Student: The target is a methionine--tRNA ligase from the TACK group, possibly a single domain of it: MSNITYDDFAKLDLRVAKIIETEPIPGKSRIIKGTIDLGDDKRDVIIGGAQYYQPEDLVGKTVIVIANLEPKKMAGVESNAMLLAADVDDKPFWLTVNEDVPLGSPIK

The starting binder is a nanobody of 117 residues: QLQLVESGGGLVQAGGSMRLSCAASGSIRYATMGWHRQAPGKQRELVAAIDPAGTEYDDSVKGRFTISRDNTKNTVYLQMNSLKVEDTAVYYCARERFLYAEFIYYWGQGTQVTVSS

Co-folded model of the target and the binder:
């Protein structure tokens, strides 16, 4: 694994967001559609690991997202952002902040 | 790197039973694991899957096959009962991962199950 430059890291648009809504995807038990609030923008995302959590574990949760991924479409949902998580045997443990901060706050 | 090693296959008469094992090189505690099979000239198809929320079976094996796991041994099992000739296939252990809008599968080497009449 080689090092990256700071300029490579700086390409990532990492932001504080909040999950404001989730919706089941018909026929899919391991993914769910979420709506995230970035402060001045709201987006649909595909959230993995739906088999491990209930909607109340997700809605209202403050999360860290990468907001500038190339768009992908899956199960009728177009997504260009992804929640960041610690990956423990394919179970996501989502990153958050230790205190309330404005939505859309950049991560450095 | 994750490795999956199947064992327990072989020859069995129709109506018999057989148990397959899949040993993983790392933890499977939260993983989605499965068994797939490929009969000669056919595409690989799902037989059974297991994750922390439950199990799933192909209709052709319901009531006859049982998937289970032992997280302390990092092992997944397929108990196959009331075997039929049409169950003859190479059986593959699989681990499913979800990576940004895509499911990816990691496969074992496979184990042959042959059911004779």
């Amino acid at each position: 694994m080689s090092n990256i430059t700071y300029d490579d890291f700086a390409k990532l648009d990492l932001r504080v967001a909040k999950i404001i809504e989730t919706e089941p995807i018909p026929g899919k038990s391991r993914i769910i559609k979420g709506t995230i609030d970035l402060g001045d923008d709201k987006r649909d995302v595909i959230i993995g690991g739906a088999q491990y959590y209930q909607p109340e574990d997700l809605v209202g949760k403050t999360v860290i997202v990468i907001a500038n991924l190339e768009p992908k479409k899956m199960a009728g949902v177009e997504s260009n952002a992804m929640l960041l998580a610690a990956d423990v045997d394919d179970k996501p443990f989502w990153l958050t902040v230790n205190e309330d901060v404005p939505l859309g706050s950049p991560i450095k | 790197q994750l490795q999956l090693v199947e064992s327990g296959g072989g020859l069995v008469q129709a109506g018999g039973s057989m148990r397959l094992s899949c040993a993983a090189s790392g933890s499977i505690r939260y993983a989605t694991m499965g068994w797939h099979r490929q009969a000669p000239g056919k595409q690989r198809e799902l037989v059974a899957a297991i994750d922390p929320a439950g199990t799933e079976y192909d209709d052709s094996v319901k009531g006859r096959f049982t998937i289970s796991r032992d997280n302390t041994k990092n092992t997944v099992y397929l108990q196959m009962n009331s075997l039929k000739v049409e169950d003859t296939a190479v059986y593959y252990c699989a681990r499913e991962r979800f990576l940004y809008a895509e499911f990816i599968y990691y496969w074992g080497q496979g184990t042959q199950v042959t059911v004779s009449s």

How does it sit on the target?

Tutor: Every structure and binding outcome here is a computed prediction, not a measurement. Numbering runs sequentially along each chain, without an antibody scheme.

CDR3 supplies much of the interface. Its F98, Y100 and F103 lie against largely hydrophobic target surfaces, while its R95, E96, R97 and E102 form salt bridges. In CDR1, S27 and Y30 meet the target loop around D89. In CDR2, D51 pairs with target R30, and P52 rests on target Y52.

Student: In the first trial, do R29K and Y100L together give a gain of affinity?

Tutor: No, they reduce predicted affinity. Binder R29, in CDR1, only grazes target D89. Binder Y100 packs against target L69, K72 and M82 and hydrogen-bonds to the backbone of target E70 and S79. The variant has no reliable pose, and this trial alone cannot separate the substitutions.

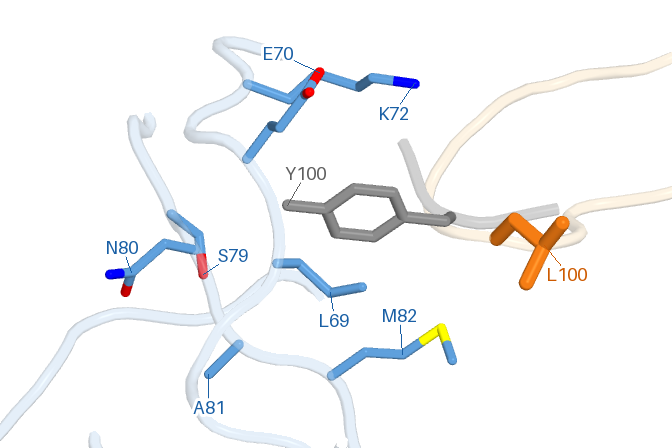
Y100L near target L69, K72 and M82, with the old side chain gray, the new one orange and target residues blue. Only one of the repeated predictions is pictured each time, with dashes for its possible hydrogen bonds; a bond that most other predictions lack is treated as absent in the text.

Student: If we make Y100E, do we lose affinity?

Tutor: Yes, predicted affinity falls sharply. The new contacts are uncertain, but glutamate removes the aromatic ring and would bring a charge toward target L69 and M82, probably a poor match for those nonpolar side chains.

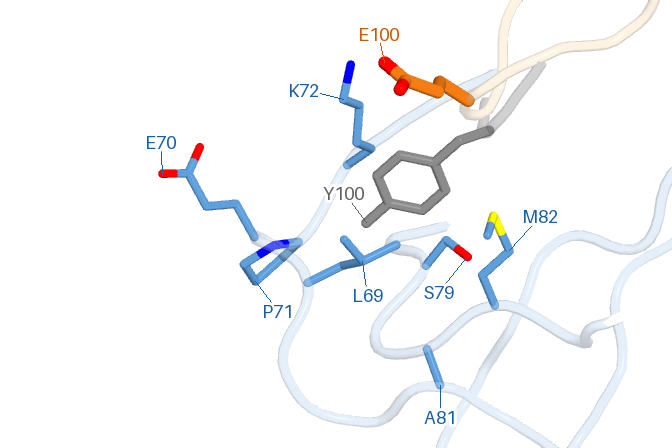
Y100E with target L69, E70, K72 and M82.

Student: Does Y100L alone make a better or a worse binder?

Tutor: A worse binder, by prediction, so this substitution is harmful even without R29K. No dependable pose emerges. Leucine costs less than glutamate, which suggests that hydrophobic character helps but cannot replace tyrosine's ring and hydroxyl.

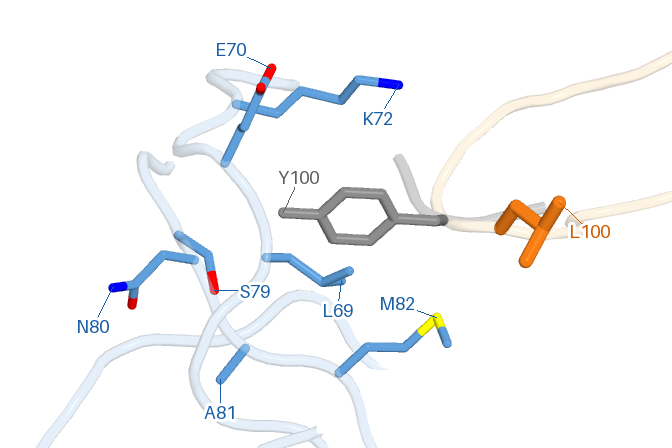
Y100L among target L69, K72, S79 and M82.

Student: Say whether Y30W raises binding.

Tutor: It doesn't; predicted binding is flat, and Y30 stays. At this CDR1 position, tryptophan keeps the backbone hydrogen bond to target Y52 and the packing against target Y52, V88, D89 and K91. The larger ring seems to fit without finding anything new.

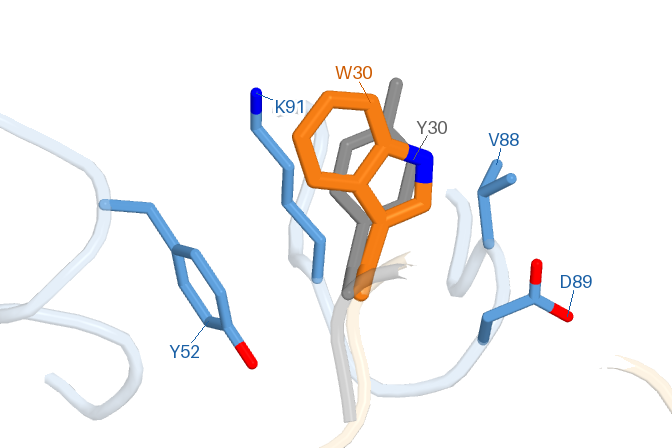
Y30W beside target Y52, V88, D89 and K91.

Student: Could R95Q weaken the interaction with the target?

Tutor: Unlikely; it is expected to stay similar, and the substitution is not kept. Glutamine loses the salt bridge to target D90, and binder R97 loses its bridge there too. Meanwhile the backbone of binder F98 gains a hydrogen bond to that aspartate, and binder A53 meets target Q51, which may compensate.

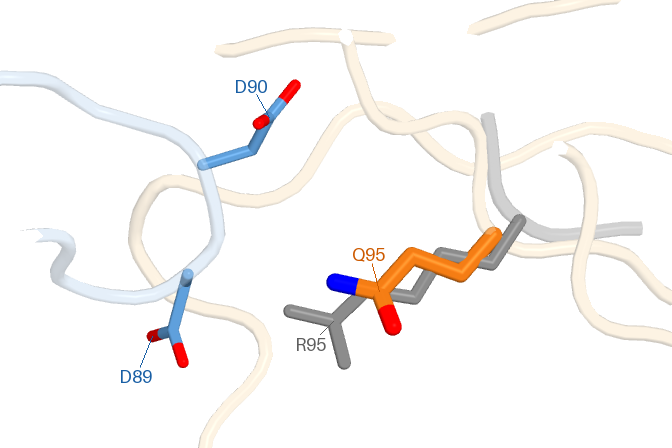
R95Q near target D89 and D90.

Student: What is the expected affinity change for the R97K variant?

Tutor: None to speak of, so R97 stays. Lysine preserves the salt bridges to target D87 and D90, although binder Y30 stops packing against target Y52. Either positive side chain appears to suit this acidic patch.

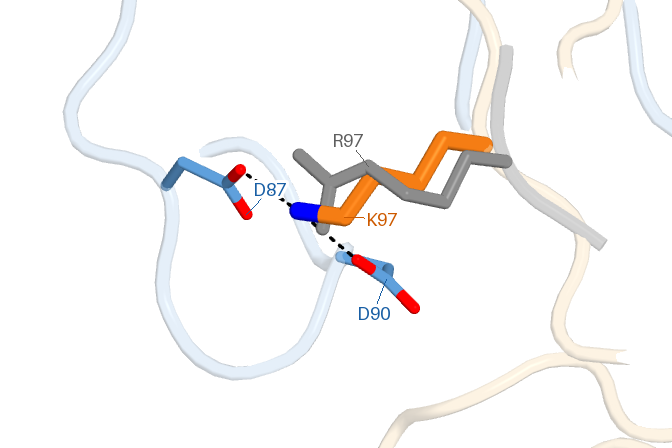
R97K with target D87 and D90.

Student: Is Y30V a gain-of-affinity substitution?

Tutor: No, it reduces predicted affinity, and the variant cannot be placed with confidence. Tyrosine and tryptophan both span the target surface from Y52 to K91, and valine is probably too short to cover it.

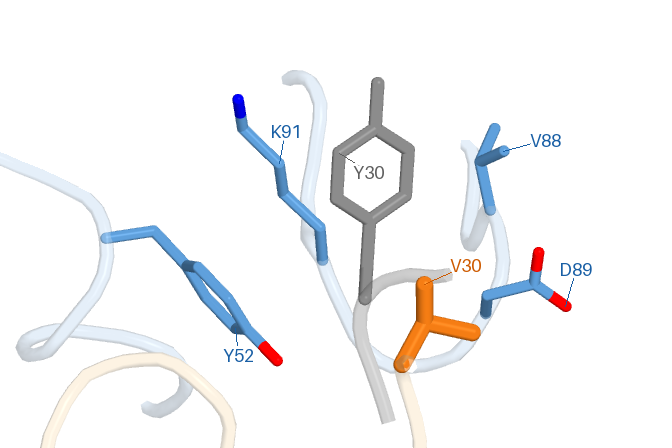
Y30V near target Y52, V88, D89 and K91.

Student: If we make E102M, do we lose affinity?

Tutor: Yes, modelled affinity falls. Binder E102 forms a salt bridge with target K72, a strand residue, which neutral methionine cannot do. That is the likely cost, though the new arrangement is unresolved.

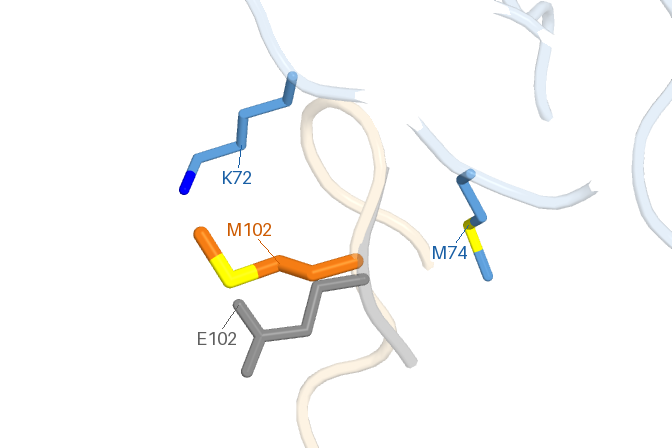
E102M beside target K72 and M74.

Student: Do T32W and Y100R together make a better or a worse binder?

Tutor: A much worse binder is predicted, with no trustworthy pose. Binder T32, in CDR1, lies against target R30, where tryptophan might crowd it. Arginine at binder position 100 would put positive charge near target K72. Either or both could be responsible.

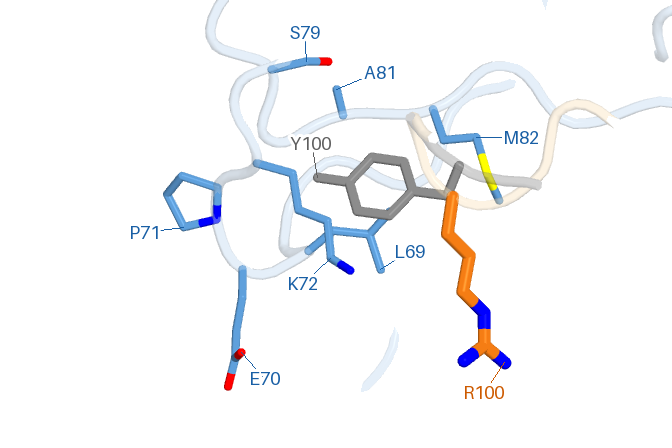
Y100R among target L69, E70, K72 and M82.

Student: Say whether S27H with Y100T raises binding.

Tutor: It doesn't; it greatly lowers predicted binding and leaves the pose uncertain. Histidine may disturb the hydrogen bond from binder S27 to target D89, and threonine is probably too small to replace tyrosine's packing. The other Y100 results cast suspicion on Y100T, but neither substitution is isolated.

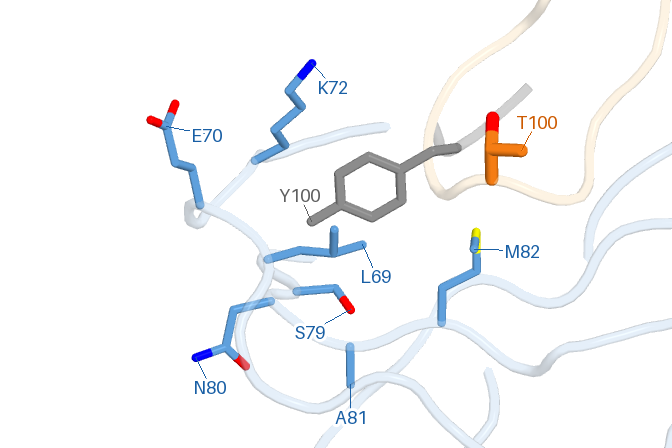
Y100T with target L69, K72, S79 and M82.

Student: Could A101S with F103Y weaken the interaction?

Tutor: Yes, it is predicted to weaken it. Binder A101 touches target K72, and binder F103 lies against target R30, I31 and M74. Each substitution adds a hydroxyl, which may be costly to bury without a partner. There is no reliable pose to show whether that happens at either site.

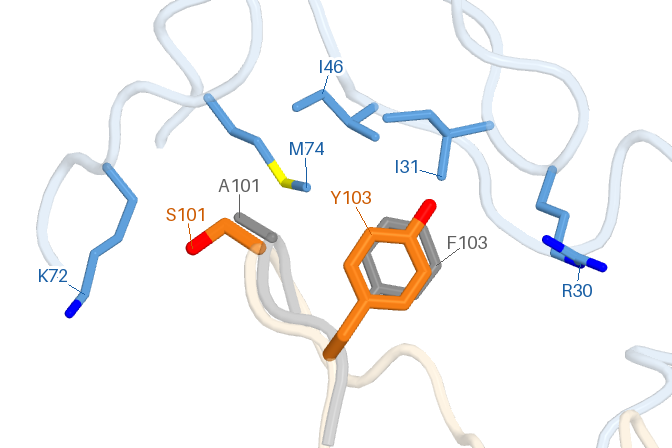
F103Y and A101S near target R30, I31, K72 and M74.

Student: What is the expected affinity change for E96D?

Tutor: A large decrease, so the starting design remains the running best. Binder E96 forms a salt bridge with target R30. Aspartate keeps the charge but is one carbon shorter, so reach probably matters, although its own contacts cannot be assigned.

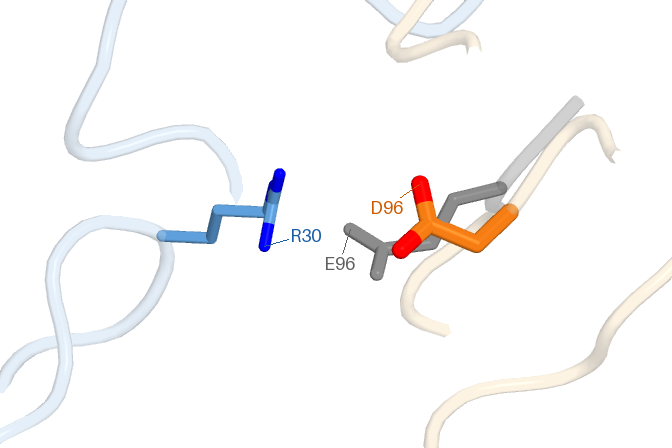
E96D beside target R30.

Student: Do S27N and P52V together give a gain of affinity?

Tutor: Yes, predicted affinity improves greatly, and this becomes the running best. Binder N27 packs against target D89 where serine made a hydrogen bond. Binder V52 keeps proline's contact with target Y52 and also reaches Q51 in the same helix. Elsewhere, binder Y30 loses contact with target V88, and binder F103 with target R30. Valine may fit the helix better, or removing proline may relax CDR2, but the credit belongs to the pair.

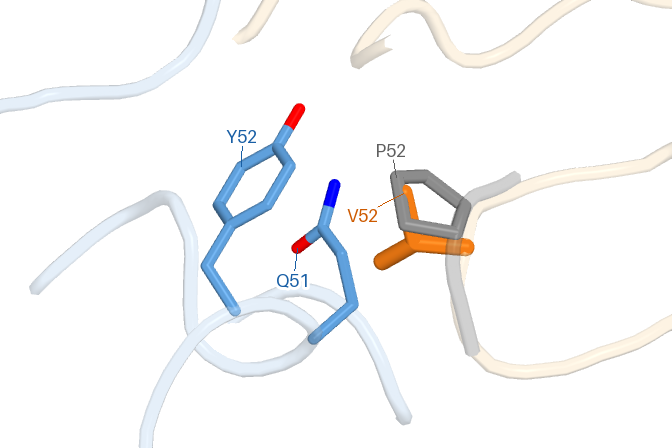
P52V with target Q51 and Y52.

Student: If we make A31S on that running best, do we lose affinity?

Tutor: No, we gain predicted affinity, and S31 joins N27 and V52 in the running best. Alanine at this CDR1 position only brushes target D89 and D90. Serine adds a hydrogen bond to target D90 with little extra bulk, which plausibly explains the gain.

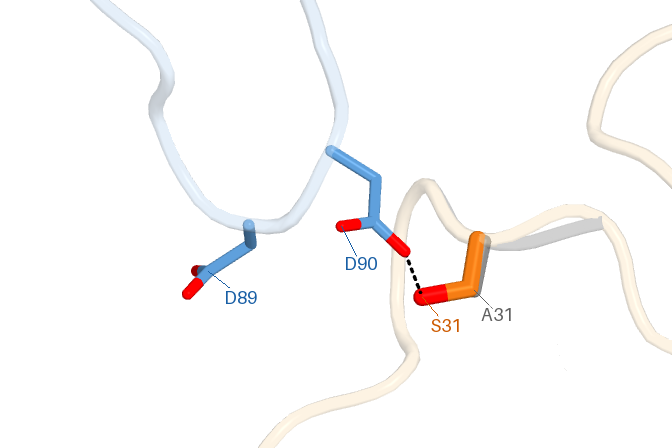
A31S beside target D89 and D90.

Student: Does Y30F make a better or a worse binder?

Tutor: Neither; predicted binding stays comparable, and Y30 is retained. Phenylalanine keeps the packing against target Y52, D89 and K91, along with the backbone hydrogen bond. Taken with the tryptophan and valine trials, this suggests that the ring matters and the hydroxyl is dispensable.

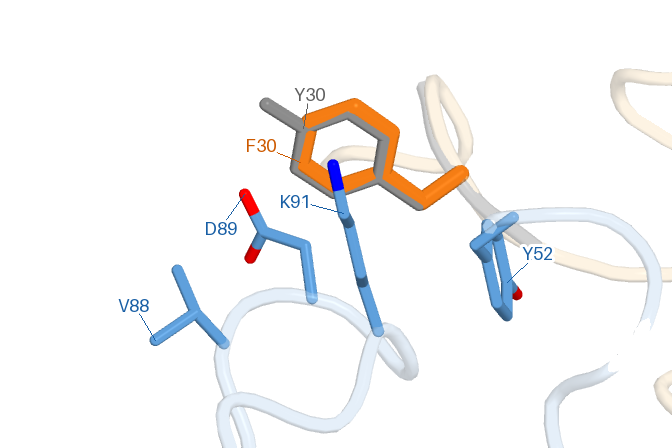
Y30F among target Y52, V88, D89 and K91.

Student: Say whether F103L raises binding.

Tutor: It doesn't; it lowers computed binding sharply. Phenylalanine touches both I31 and M74 on the target's strands, whereas leucine reaches only M74. Being hydrophobic seems insufficient here, and the ring's length and flat shape probably let it bridge the two.

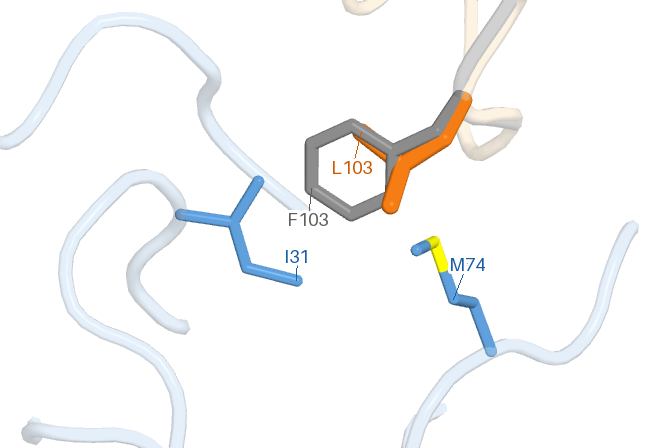
F103L with target I31 and M74.

Student: Could S31M with A53G weaken the interaction?

Tutor: Yes, it is expected to weaken it greatly. Methionine trades the hydrogen bond to target D90 for packing against target D89, which loses its contact with binder N27 and a salt bridge with binder R29. Binder Y100 also stops packing against target S79. In CDR2, alanine and glycine both merely skim target Q51. The contacts point toward methionine disrupting CDR1, but added flexibility from glycine could contribute.

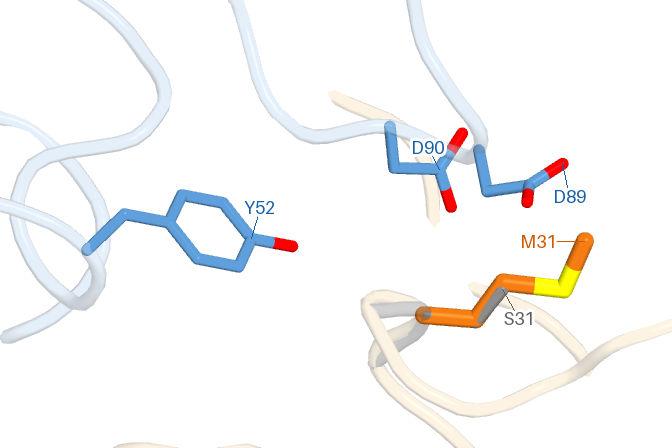
S31M near target Y52, D89 and D90.

Student: What is the expected affinity change for F98A?

Tutor: A large decrease. Binder F98 nestles against I31, I46 and G48 on the target's strands. The variant has no convincing pose, but alanine's methyl group would presumably leave that hydrophobic surface mostly uncovered.

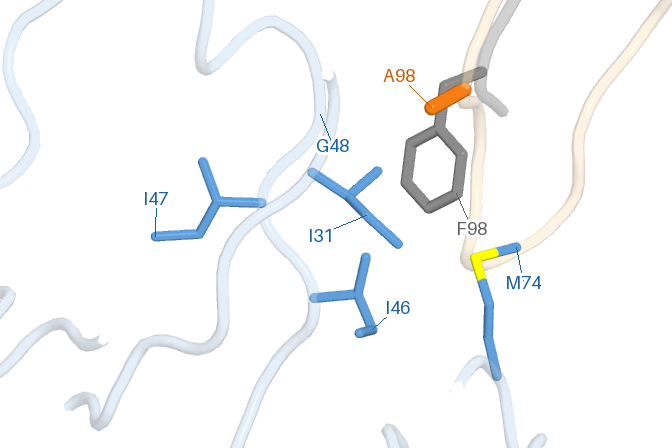
F98A among target I31, I46, G48 and M74.

Student: Do T32W and R97S together give a gain of affinity?

Tutor: No, they greatly reduce predicted affinity. Tryptophan still touches target R30 but loses threonine's hydrogen bond to target Q51. Serine replaces the salt bridges to target D87 and D90 with a hydrogen bond to D90. Binder D51 and E56 also lose salt bridges to target R30, and D51 parts from target Q51. Both charged patches seem disrupted, though the blame cannot be divided between the substitutions.

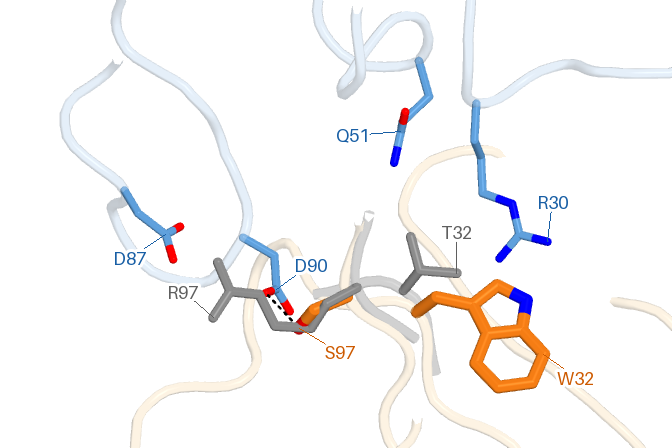
T32W and R97S with target R30, Q51, D87 and D90.

Student: Which design is best overall?

Tutor: The one carrying S27N, A31S and P52V. It is predicted to bind far better than the start, and its interface is modelled with moderate confidence: QLQLVESGGGLVQAGGSMRLSCAASGNIRYSTMGWHRQAPGKQRELVAAIDVAGTEYDDSVKGRFTISRDNTKNTVYLQMNSLKVEDTAVYYCARERFLYAEFIYYWGQGTQVTVSS

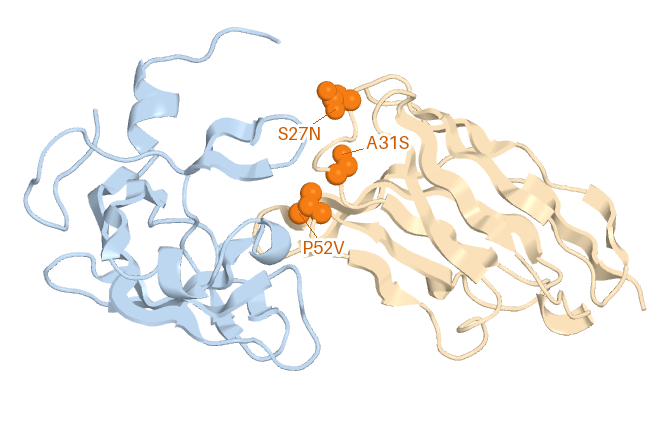
The final complex, with the target pale blue, the binder pale orange and the side chains from S27N, A31S and P52V as orange spheres.

Student: What does this target want from a binder?

Tutor: The predictions favor aromatic side chains in CDR3: F98 and F103 for the hydrophobic strands around target I31, and Y100 for both packing and hydrogen bonds to the target backbone. Binder position 30 also prefers a ring, with tyrosine, phenylalanine and tryptophan all serving.

They favor matching charges around those rings. Binder E96, joined by D51 and E56, faces target R30, and binder E102 faces target K72. Arginine or lysine at binder position 97 meets target D87 and D90, while the salt bridge from binder R95 appears dispensable. The predicted gains come from a small hydrogen-bond donor, binder S31, beside target D90, and from binder N27 and V52 taken together.

They argue against replacing the rings with nonaromatic side chains, shortening E96 or neutralizing E102. They also disfavor A101S with F103Y, S31M with A53G, and T32W with R97S, though that evidence applies only to each pair as a whole.